The target is a type II toxin-antitoxin system VapC family toxin from Tsukamurella soli.

Target sequence: MLIVDTGVLVAATDRSDPHHTSCARLLEAETEQLVTTAMVIAESAYLIDRELGPQAEATLYQSITDGQLRIDALTTQDWQRVHDLVIDYANLRLGGTDASLIALAERHRTQRIATLNLRHFAVVRPSHIDAFTLLPSAHS

Starting minibinder sequence: MSIRDKIIEVLMKIEEIAKLSEDEQNELFAAVQGKMQKASEKEKKEFLEKLKRLLEAVKKSGGKIDFKEIMKVIES

Backbone model:
Amino acid sequence: MLIVDTGVLVAATDRSDPHHTSCARLLEAETEQLVTTAMVIAESAYLIDRELGPQAEATLYQSITDGQLRIDALTTQDWQRVHDLVIDYANLRLGGTDASLIALAERHRTQRIATLNLRHFAVVRPSHIDAFTLLPSAHS
Amino acid sequence: MSIRDKIIEVLMKIEEIAKLSEDEQNELFAAVQGKMQKASEKEKKEFLEKLKRLLEAVKKSGGKIDFKEIMKVIES
């Protein structure tokens, strides 16, 4: 699976974004299931509507309806992990949305994150691996 | 604790990094990731020692260092 963060979804939707081409190509080329959380969808939808309007926002929901992007529900244990991550990384202001993706990755024992926020995802130490593999790669 | 974890720990101790813009911080950590992907374990240890010296120099100078100076150390 490939776990997908807000910045990649927004960049892939917005053709004027400097990361548009790399993020759109990443999501189009991925052969495994794209997975995210409801928190990421809520954040992405808000940003896409604000910048591009409701027709662009609707394309996000279409990708879910078509099965291209799956929302995975957080368990009670995942929410406990989100709480702990937010506290442990308060100095980064990691936030619950990014913490939800880390908790999801830990439970599924997966290592690939699609994100543009390297300040968070390059710094946080996941419990199951030494470091995430962050995509799109800066140097491919 | 891996060498990578020690490198991240030292970078987080350089308080001037937290004062950079979000774009600058993302560029900095992208360069660190790129360097670590290519580095042998010996090269990672050498990089860690460079970062420890940078941290000590920043402490002695009263915290005056800018983004370009940090990036020169990372890319060296």
């Amino acid at each position: 699976m490939l776990i997908v963060d807000t910045g990649v979804l927004v960049a892939a939707t917005d053709r004027s974004d400097p990361h548009h081409t790399s993020c759109a190509r990443l999501l189009e080329a991925e052969t495994e299931q794209l997975v995210t959380t409801a928190m990421v969808i809520a954040e992405s939808a808000y940003l896409i509507d604000r910048e591009l309007g409701p027709q662009a926002e609707a394309t996000l929901y279409q990708s879910i309806t078509d099965g291209q992007l799956r929302i995975d529900a957080l368990t009670t244990q995942d929410w406990q992990r989100v709480h702990d991550l937010v506290i442990d990384y308060a100095n980064l202001r990691l936030g619950g949305t990014d913490a939800s993706l880390i908790a999801l990755a830990e439970r599924h024992r997966t290592q690939r994150i699609a994100t543009l926020n390297l300040r968070h995802f390059a710094v946080v130490r996941p419990s199951h691996i030494d470091a995430f593999t962050l995509l799109p790669s800066a140097h491919s | 604790m891996s060498i990578r974890d020690k490198i991240i720990e030292v970078l987080m101790k350089i308080e001037e990094i937290a004062k950079l813009s979000e774009d600058e911080q993302n560029e900095l950590f992208a360069a660190v990731q790129g360097k670590m992907q290519k580095a042998s374990e010996k090269e990672k240890k050498e990089f860690l020692e460079k970062l420890k010296r940078l941290l000590e120099a920043v402490k002695k100078s009263g915290g005056k260092i800018d983004f370009k100076e940090i990036m020169k150390v990372i890319e060296s």

All structures and binding outcomes here were computed, not measured.

## Variant 1: R4E/Q37N

With R4E/Q37N on the binder, predicted affinity fell relative to the starting design, the initial reference. R4, in binder helix 1, had hydrogen-bonded to the backbone of target A122 and packed against A131, while Q37 in helix 3 had no stable contact. The variant could not be placed confidently. Charge reversal at position 4 seemed the likelier cause, but was not isolated.

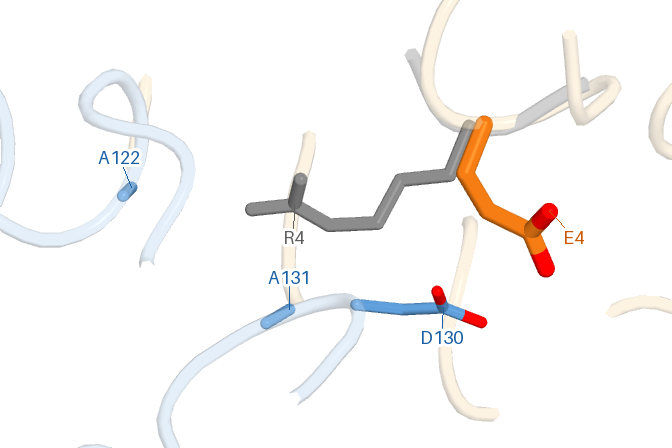
R4E overlaid on the earlier pose near target A122, D130 and A131, with the old side chain gray, the new one orange and target residues blue. In every panel, a dashed line is a polar contact in that particular model; the discussion ignores those that don't recur across predictions.

## Variant 2: N26D/I70M

N26D/I70M seemed to diminish predicted affinity, leaving no reliable pose. N26 in helix 3 had hydrogen-bonded to the backbone of target L118 and R119, whereas I70 in helix 5 made no lasting contact. Aspartate lacks asparagine's donor group, a possible explanation, although I70M may have contributed.

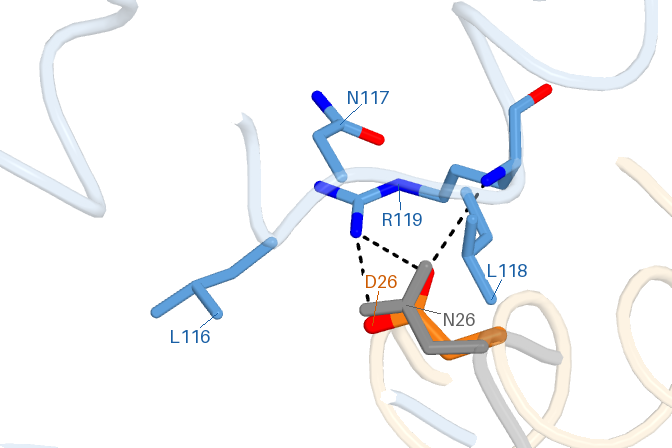
N26D beside target L116, N117, L118 and R119.

## Variant 3: F29G/Q33I

For F29G/Q33I, computed affinity was lower than the reference's, and the pose was uncertain. In helix 3, F29 had rested against target L118, R119 and V123, while Q33 only grazed F132 and L134. Glycine removes that aromatic packing and tends to destabilize helices.

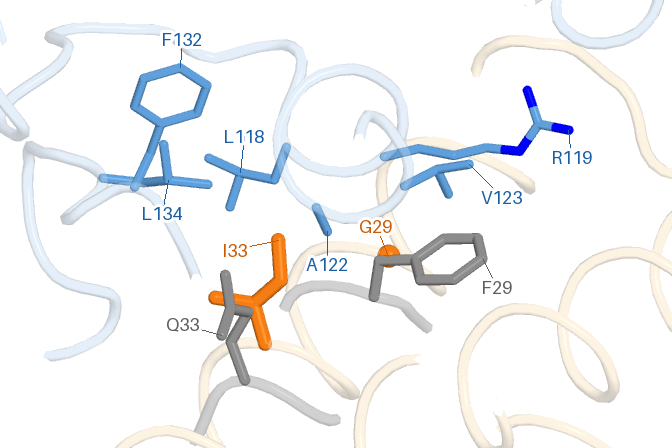
F29G/Q33I with target L118, R119, A122, V123, F132 and L134.

## Variant 4: Q33I

With Q33I alone, predicted affinity roughly matched the reference, which was retained. Isoleucine traded the glancing contacts for packing against target A122. This tolerance pointed to F29G as the cause of the previous loss.

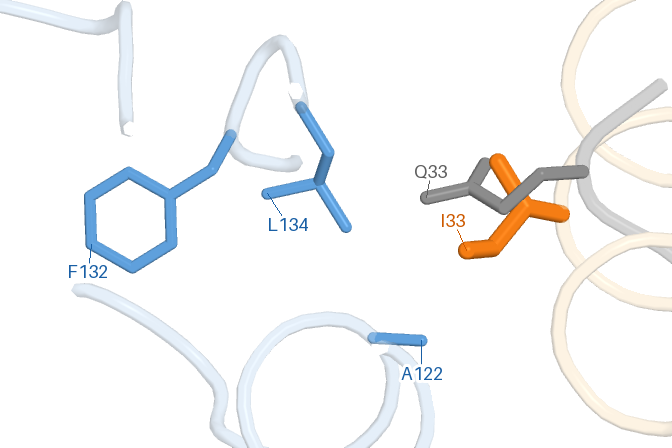
Q33I near target A122, F132 and L134.

## Variant 5: Q25K/F29K

When the binder carried Q25K/F29K, modelled affinity dropped, and no dependable pose emerged. Q25 in helix 3 and F29 had both packed against target R119. The lysines may have repelled that arginine, and K29 would offer the hydrophobic L118 and V123 a poor partner. Their effects were not separated.

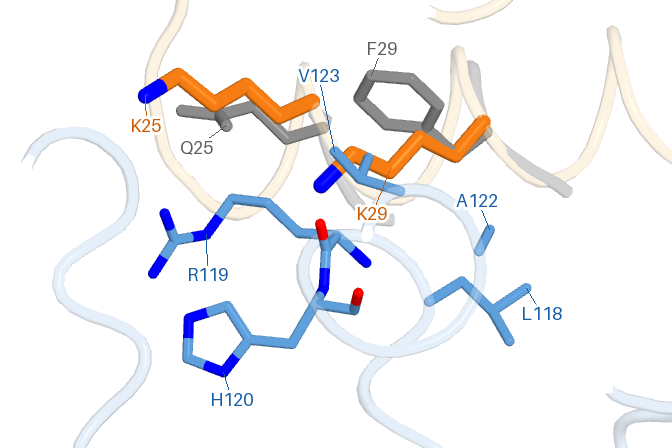
Q25K/F29K overlaid on the earlier pose near target L118, R119, H120, A122 and V123.

## Variant 6: N26Q/A30V

N26Q/A30V appeared to weaken predicted binding, with the binder's placement unresolved. Glutamine retains the amide but adds length, perhaps spoiling the hydrogen bonds to the target backbone. A30 had only brushed target L118 and A138, and a branched valine could also have crowded the site or strained helix 3.

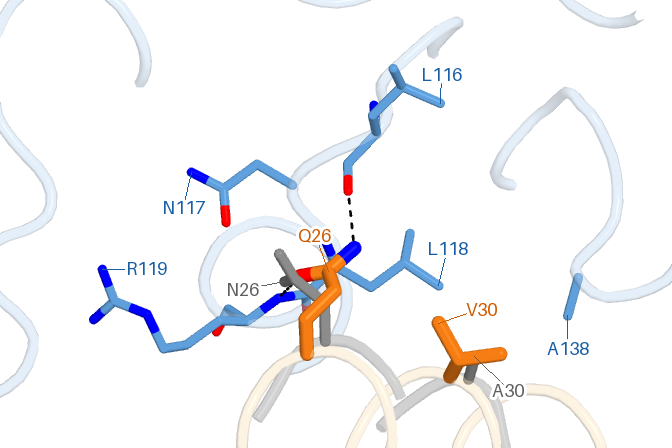
N26Q/A30V with target L116, N117, L118, R119 and A138.

## Variant 7: R4N

R4N lowered computed affinity relative to the reference and gave no trustworthy pose. Asparagine is neutral, so an acidic side chain was not needed for a loss here. It may simply have been too short to replace arginine against target A122 and A131.

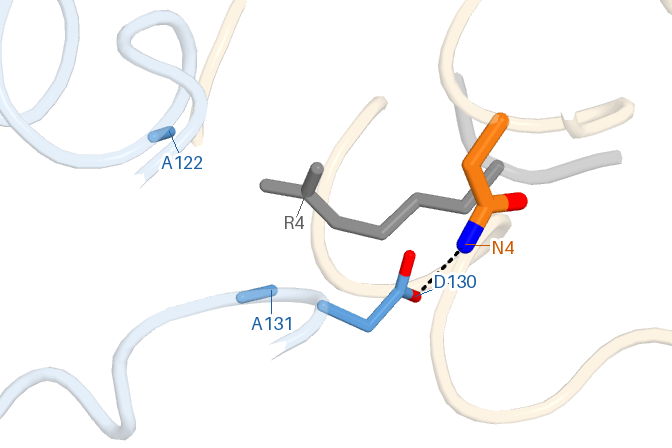
R4N near target A122, D130 and A131.

## Variant 8: Q25W

With Q25W, predicted affinity decreased, and the model could not settle on a pose. Tryptophan can stack against arginine, but its rigid ring may not have fitted where the flexible glutamine lay against target R119.

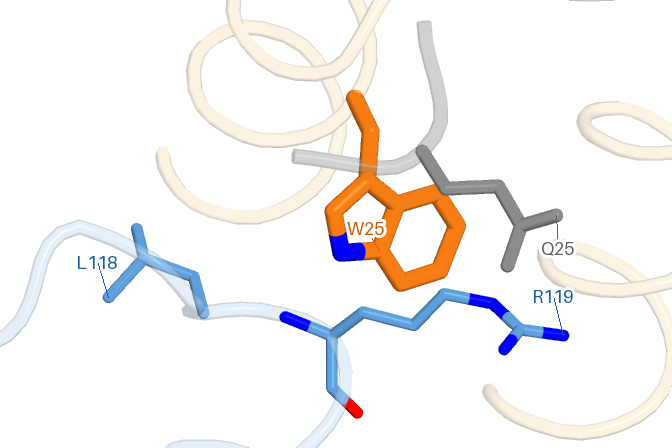
Q25W beside target L118 and R119.

## Variant 9: R4L/D5L

On a binder bearing R4L/D5L, expected affinity fell, without a credible pose. D5 in helix 1 had packed against target R125 and formed a salt bridge with it. Leucine side chains cannot hydrogen-bond, so lost polar contacts at either position could have been responsible. The starting design remained the reference.

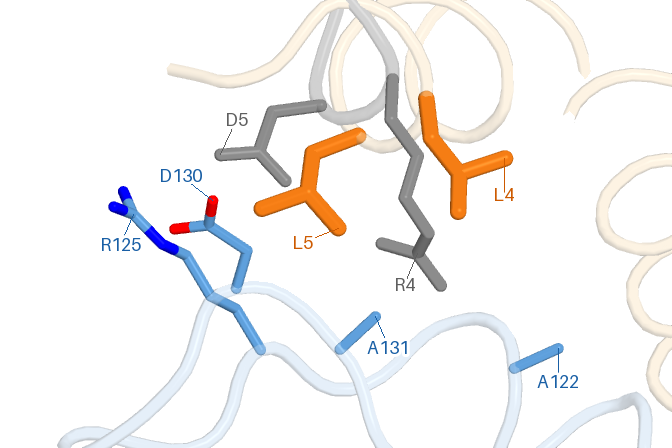
R4L/D5L overlaid on the earlier pose near target A122, R125, D130 and A131.

## Variant 10: D5Y

D5Y seemed to enhance predicted affinity greatly and became the reference. Tyrosine gave up the salt bridge but still packed against target R125, and it reached D130, adding packing and a hydrogen bond to its backbone. A ring tipped with a hydroxyl apparently suited this target loop better than a short acid.

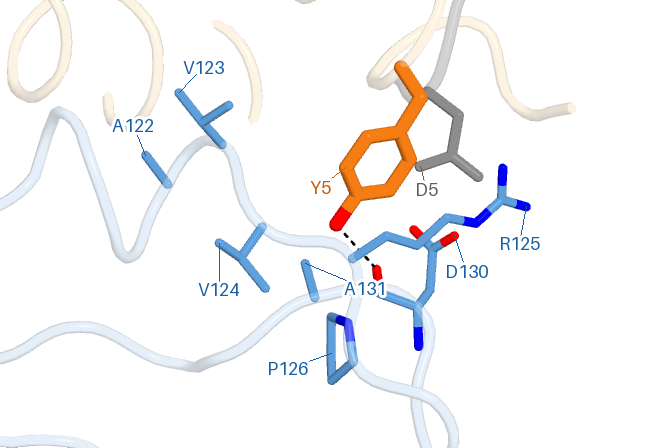
D5Y beside target residues A122 to P126, D130 and A131.

## Variant 11: K35H

Relative to the D5Y reference, K35H lowered computed affinity sharply and was dropped. Neither residue at this helix 3 position touched the target consistently. Binder Y5 lost its packing against target D130, but the contacts did not explain how the mutation caused that, or so large a decline.

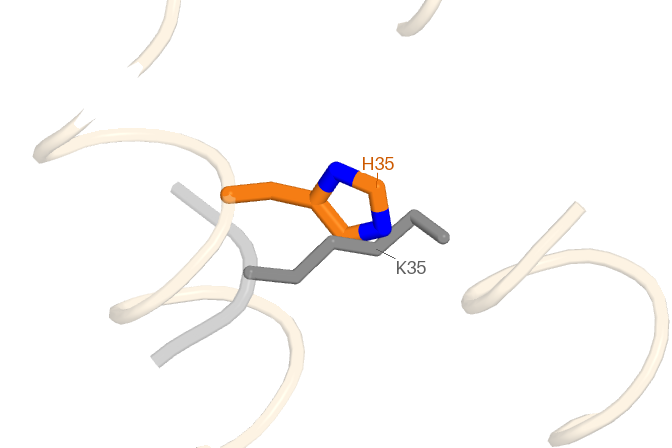
K35H, with no target residue close enough to be drawn.

## Variant 12: R4Y/F29W

With R4Y/F29W, predicted affinity decreased steeply, so the reference stood. Y4 preserved the contacts with target A122 and A131, and W29 those with L118, R119 and V123. Binder M12 even gained packing against target L92, as did Q33 against L134. These contacts did not account for the loss.

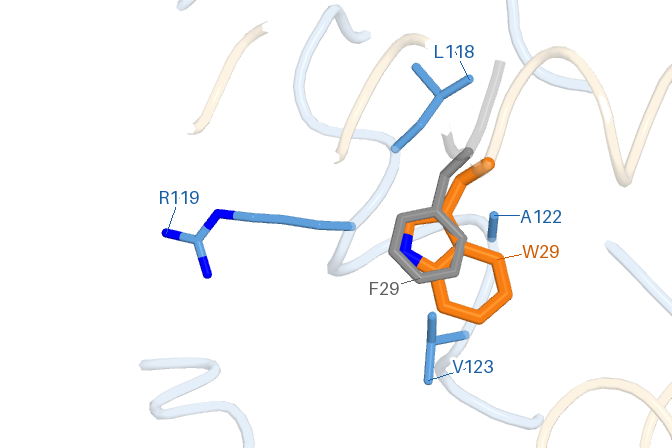
F29W with target L118, R119, A122 and V123.

## Variant 13: R4Y/Q33V

When the binder carried R4Y/Q33V, modelled affinity held about steady, and the reference was unchanged. Y4 again maintained arginine's contacts, while V33 only skimmed target A122. Binder Y5 added a hydrogen bond to the target V124 backbone, and F29 gained packing against A122. Position 4 could thus do without its charge in this background, perhaps because tyrosine also offers reach and a donor.

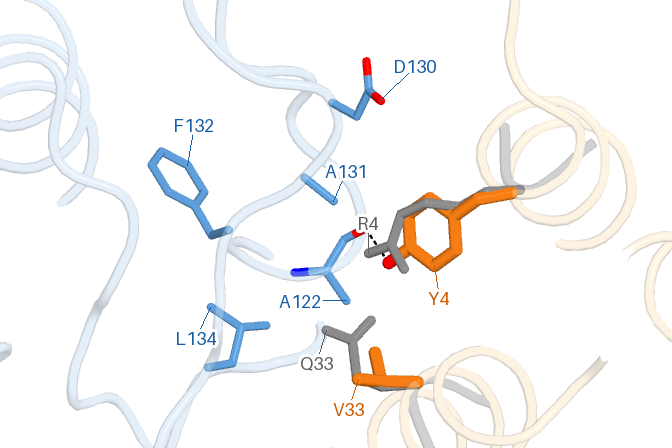
R4Y/Q33V near target A122, D130, A131, F132 and L134.

## Variant 14: F29W/Q33V

F29W/Q33V appeared to reduce predicted affinity and was not kept. V33 packed against target A122, and W29 retained R119 and V123 but lost L118. Binder N26 lost its packing against target N117 and its backbone hydrogen bonds to L118 and R119. The pair may have shifted helix 3, though neither mutation was tested alone.

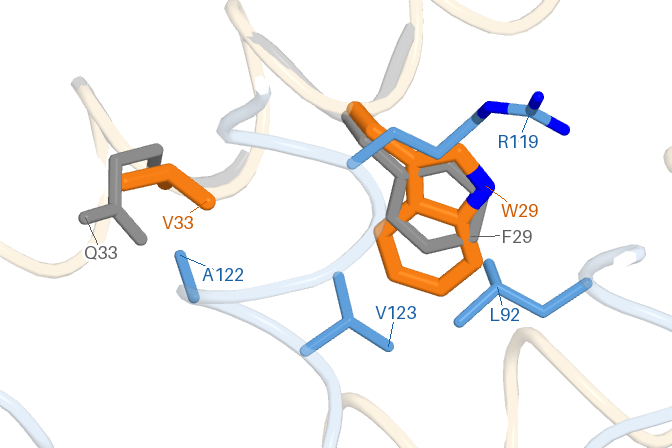
F29W/Q33V with the old binder overlaid on the new pose, near target L92, R119, A122 and V123.

## Variant 15: Y5D/Q33Y

Y5D/Q33Y raised computed affinity and became the reference. D5 recovered its salt bridge with target R125 but surrendered the D130 contacts. Y33 packed against the target strand at L134 and hydrogen-bonded to its backbone. Binder R4 gained a hydrogen bond to the target V124 backbone, while N26 lost packing against N117.

Since Y5D restored the original residue, this was the starting design plus Q33Y, which isolated that mutation's benefit. Tyrosine probably supplied reach and hydrogen bonding that isoleucine and valine lacked.

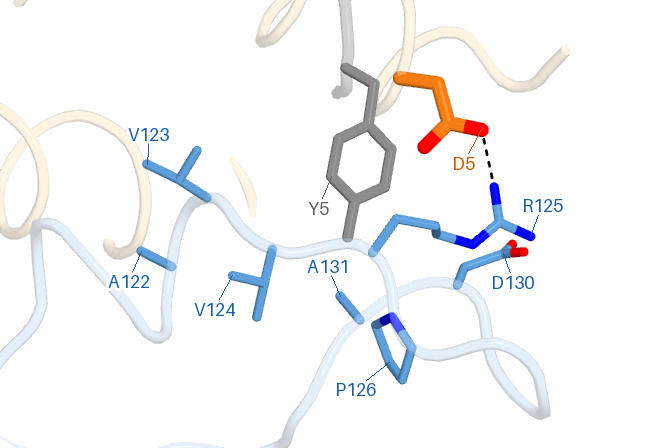
Y5D beside target residues A122 to P126, D130 and A131.

## Variant 16: D5Y/F29W

With D5Y/F29W, predicted affinity increased over the Q33Y reference, and both mutations were kept. Y5 again exchanged the salt bridge for packing against target R125 and D130 and a hydrogen bond to the D130 backbone. W29 held L118, R119 and V123. Binder S2 gained a hydrogen bond to target D130, and R4 formed a salt bridge with it, releasing the A122 and V124 backbone.

D5Y had helped alone, whereas F29W had accompanied losses in other backgrounds, so tryptophan could not be credited with the gain.

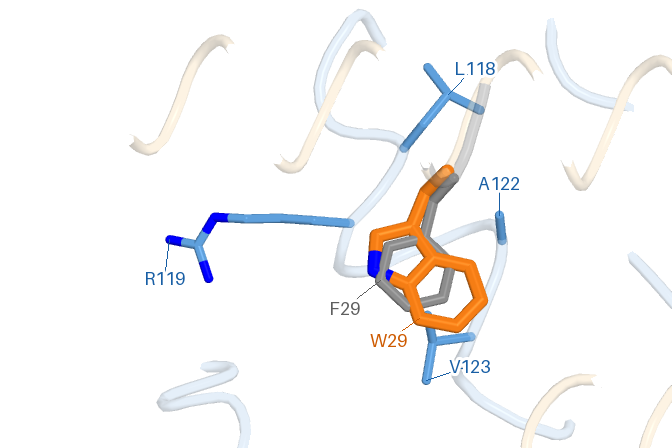
F29W with target L118, R119, A122 and V123.

## Final design

The best design overall carried D5Y/F29W/Q33Y, with a confidently modelled interface and far higher predicted affinity than the start.

Final sequence: MSIRYKIIEVLMKIEEIAKLSEDEQNELWAAVYGKMQKASEKEKKEFLEKLKRLLEAVKKSGGKIDFKEIMKVIES

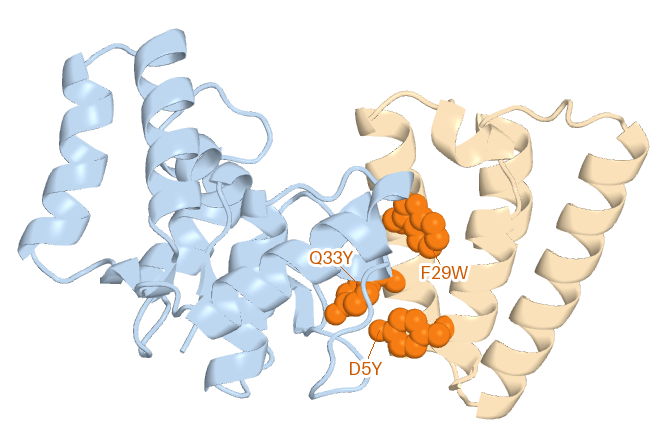
The final complex, with the target pale blue, the binder pale orange and side chains that differ from the start as orange spheres.

## What the target wants

The predictions favored tyrosine at binder positions 5 and 33, combining packing with backbone hydrogen bonds at target D130 and at F132 and L134, respectively. Between those sites, they favored an aromatic residue at 29 against target L118, R119 and V123, with no demonstrated advantage for tryptophan over phenylalanine. They also supported a long hydrogen-bond donor at 4, glutamine at 25 against target R119, and asparagine at 26 for the L118 and R119 backbone.

Further modelled contacts, never tested by mutation, joined binder S2 to target D130, I8 to V123, E22 to R119 and K38 to H139.

The predictions argued against R4N, Q25W and K35H, the last despite making no stable contact. Evidence from paired mutations also discouraged glutamate or leucine at 4, lysine at 25, aspartate or glutamine at 26, glycine or lysine at 29, and valine in place of A30, which finally packed against target L118.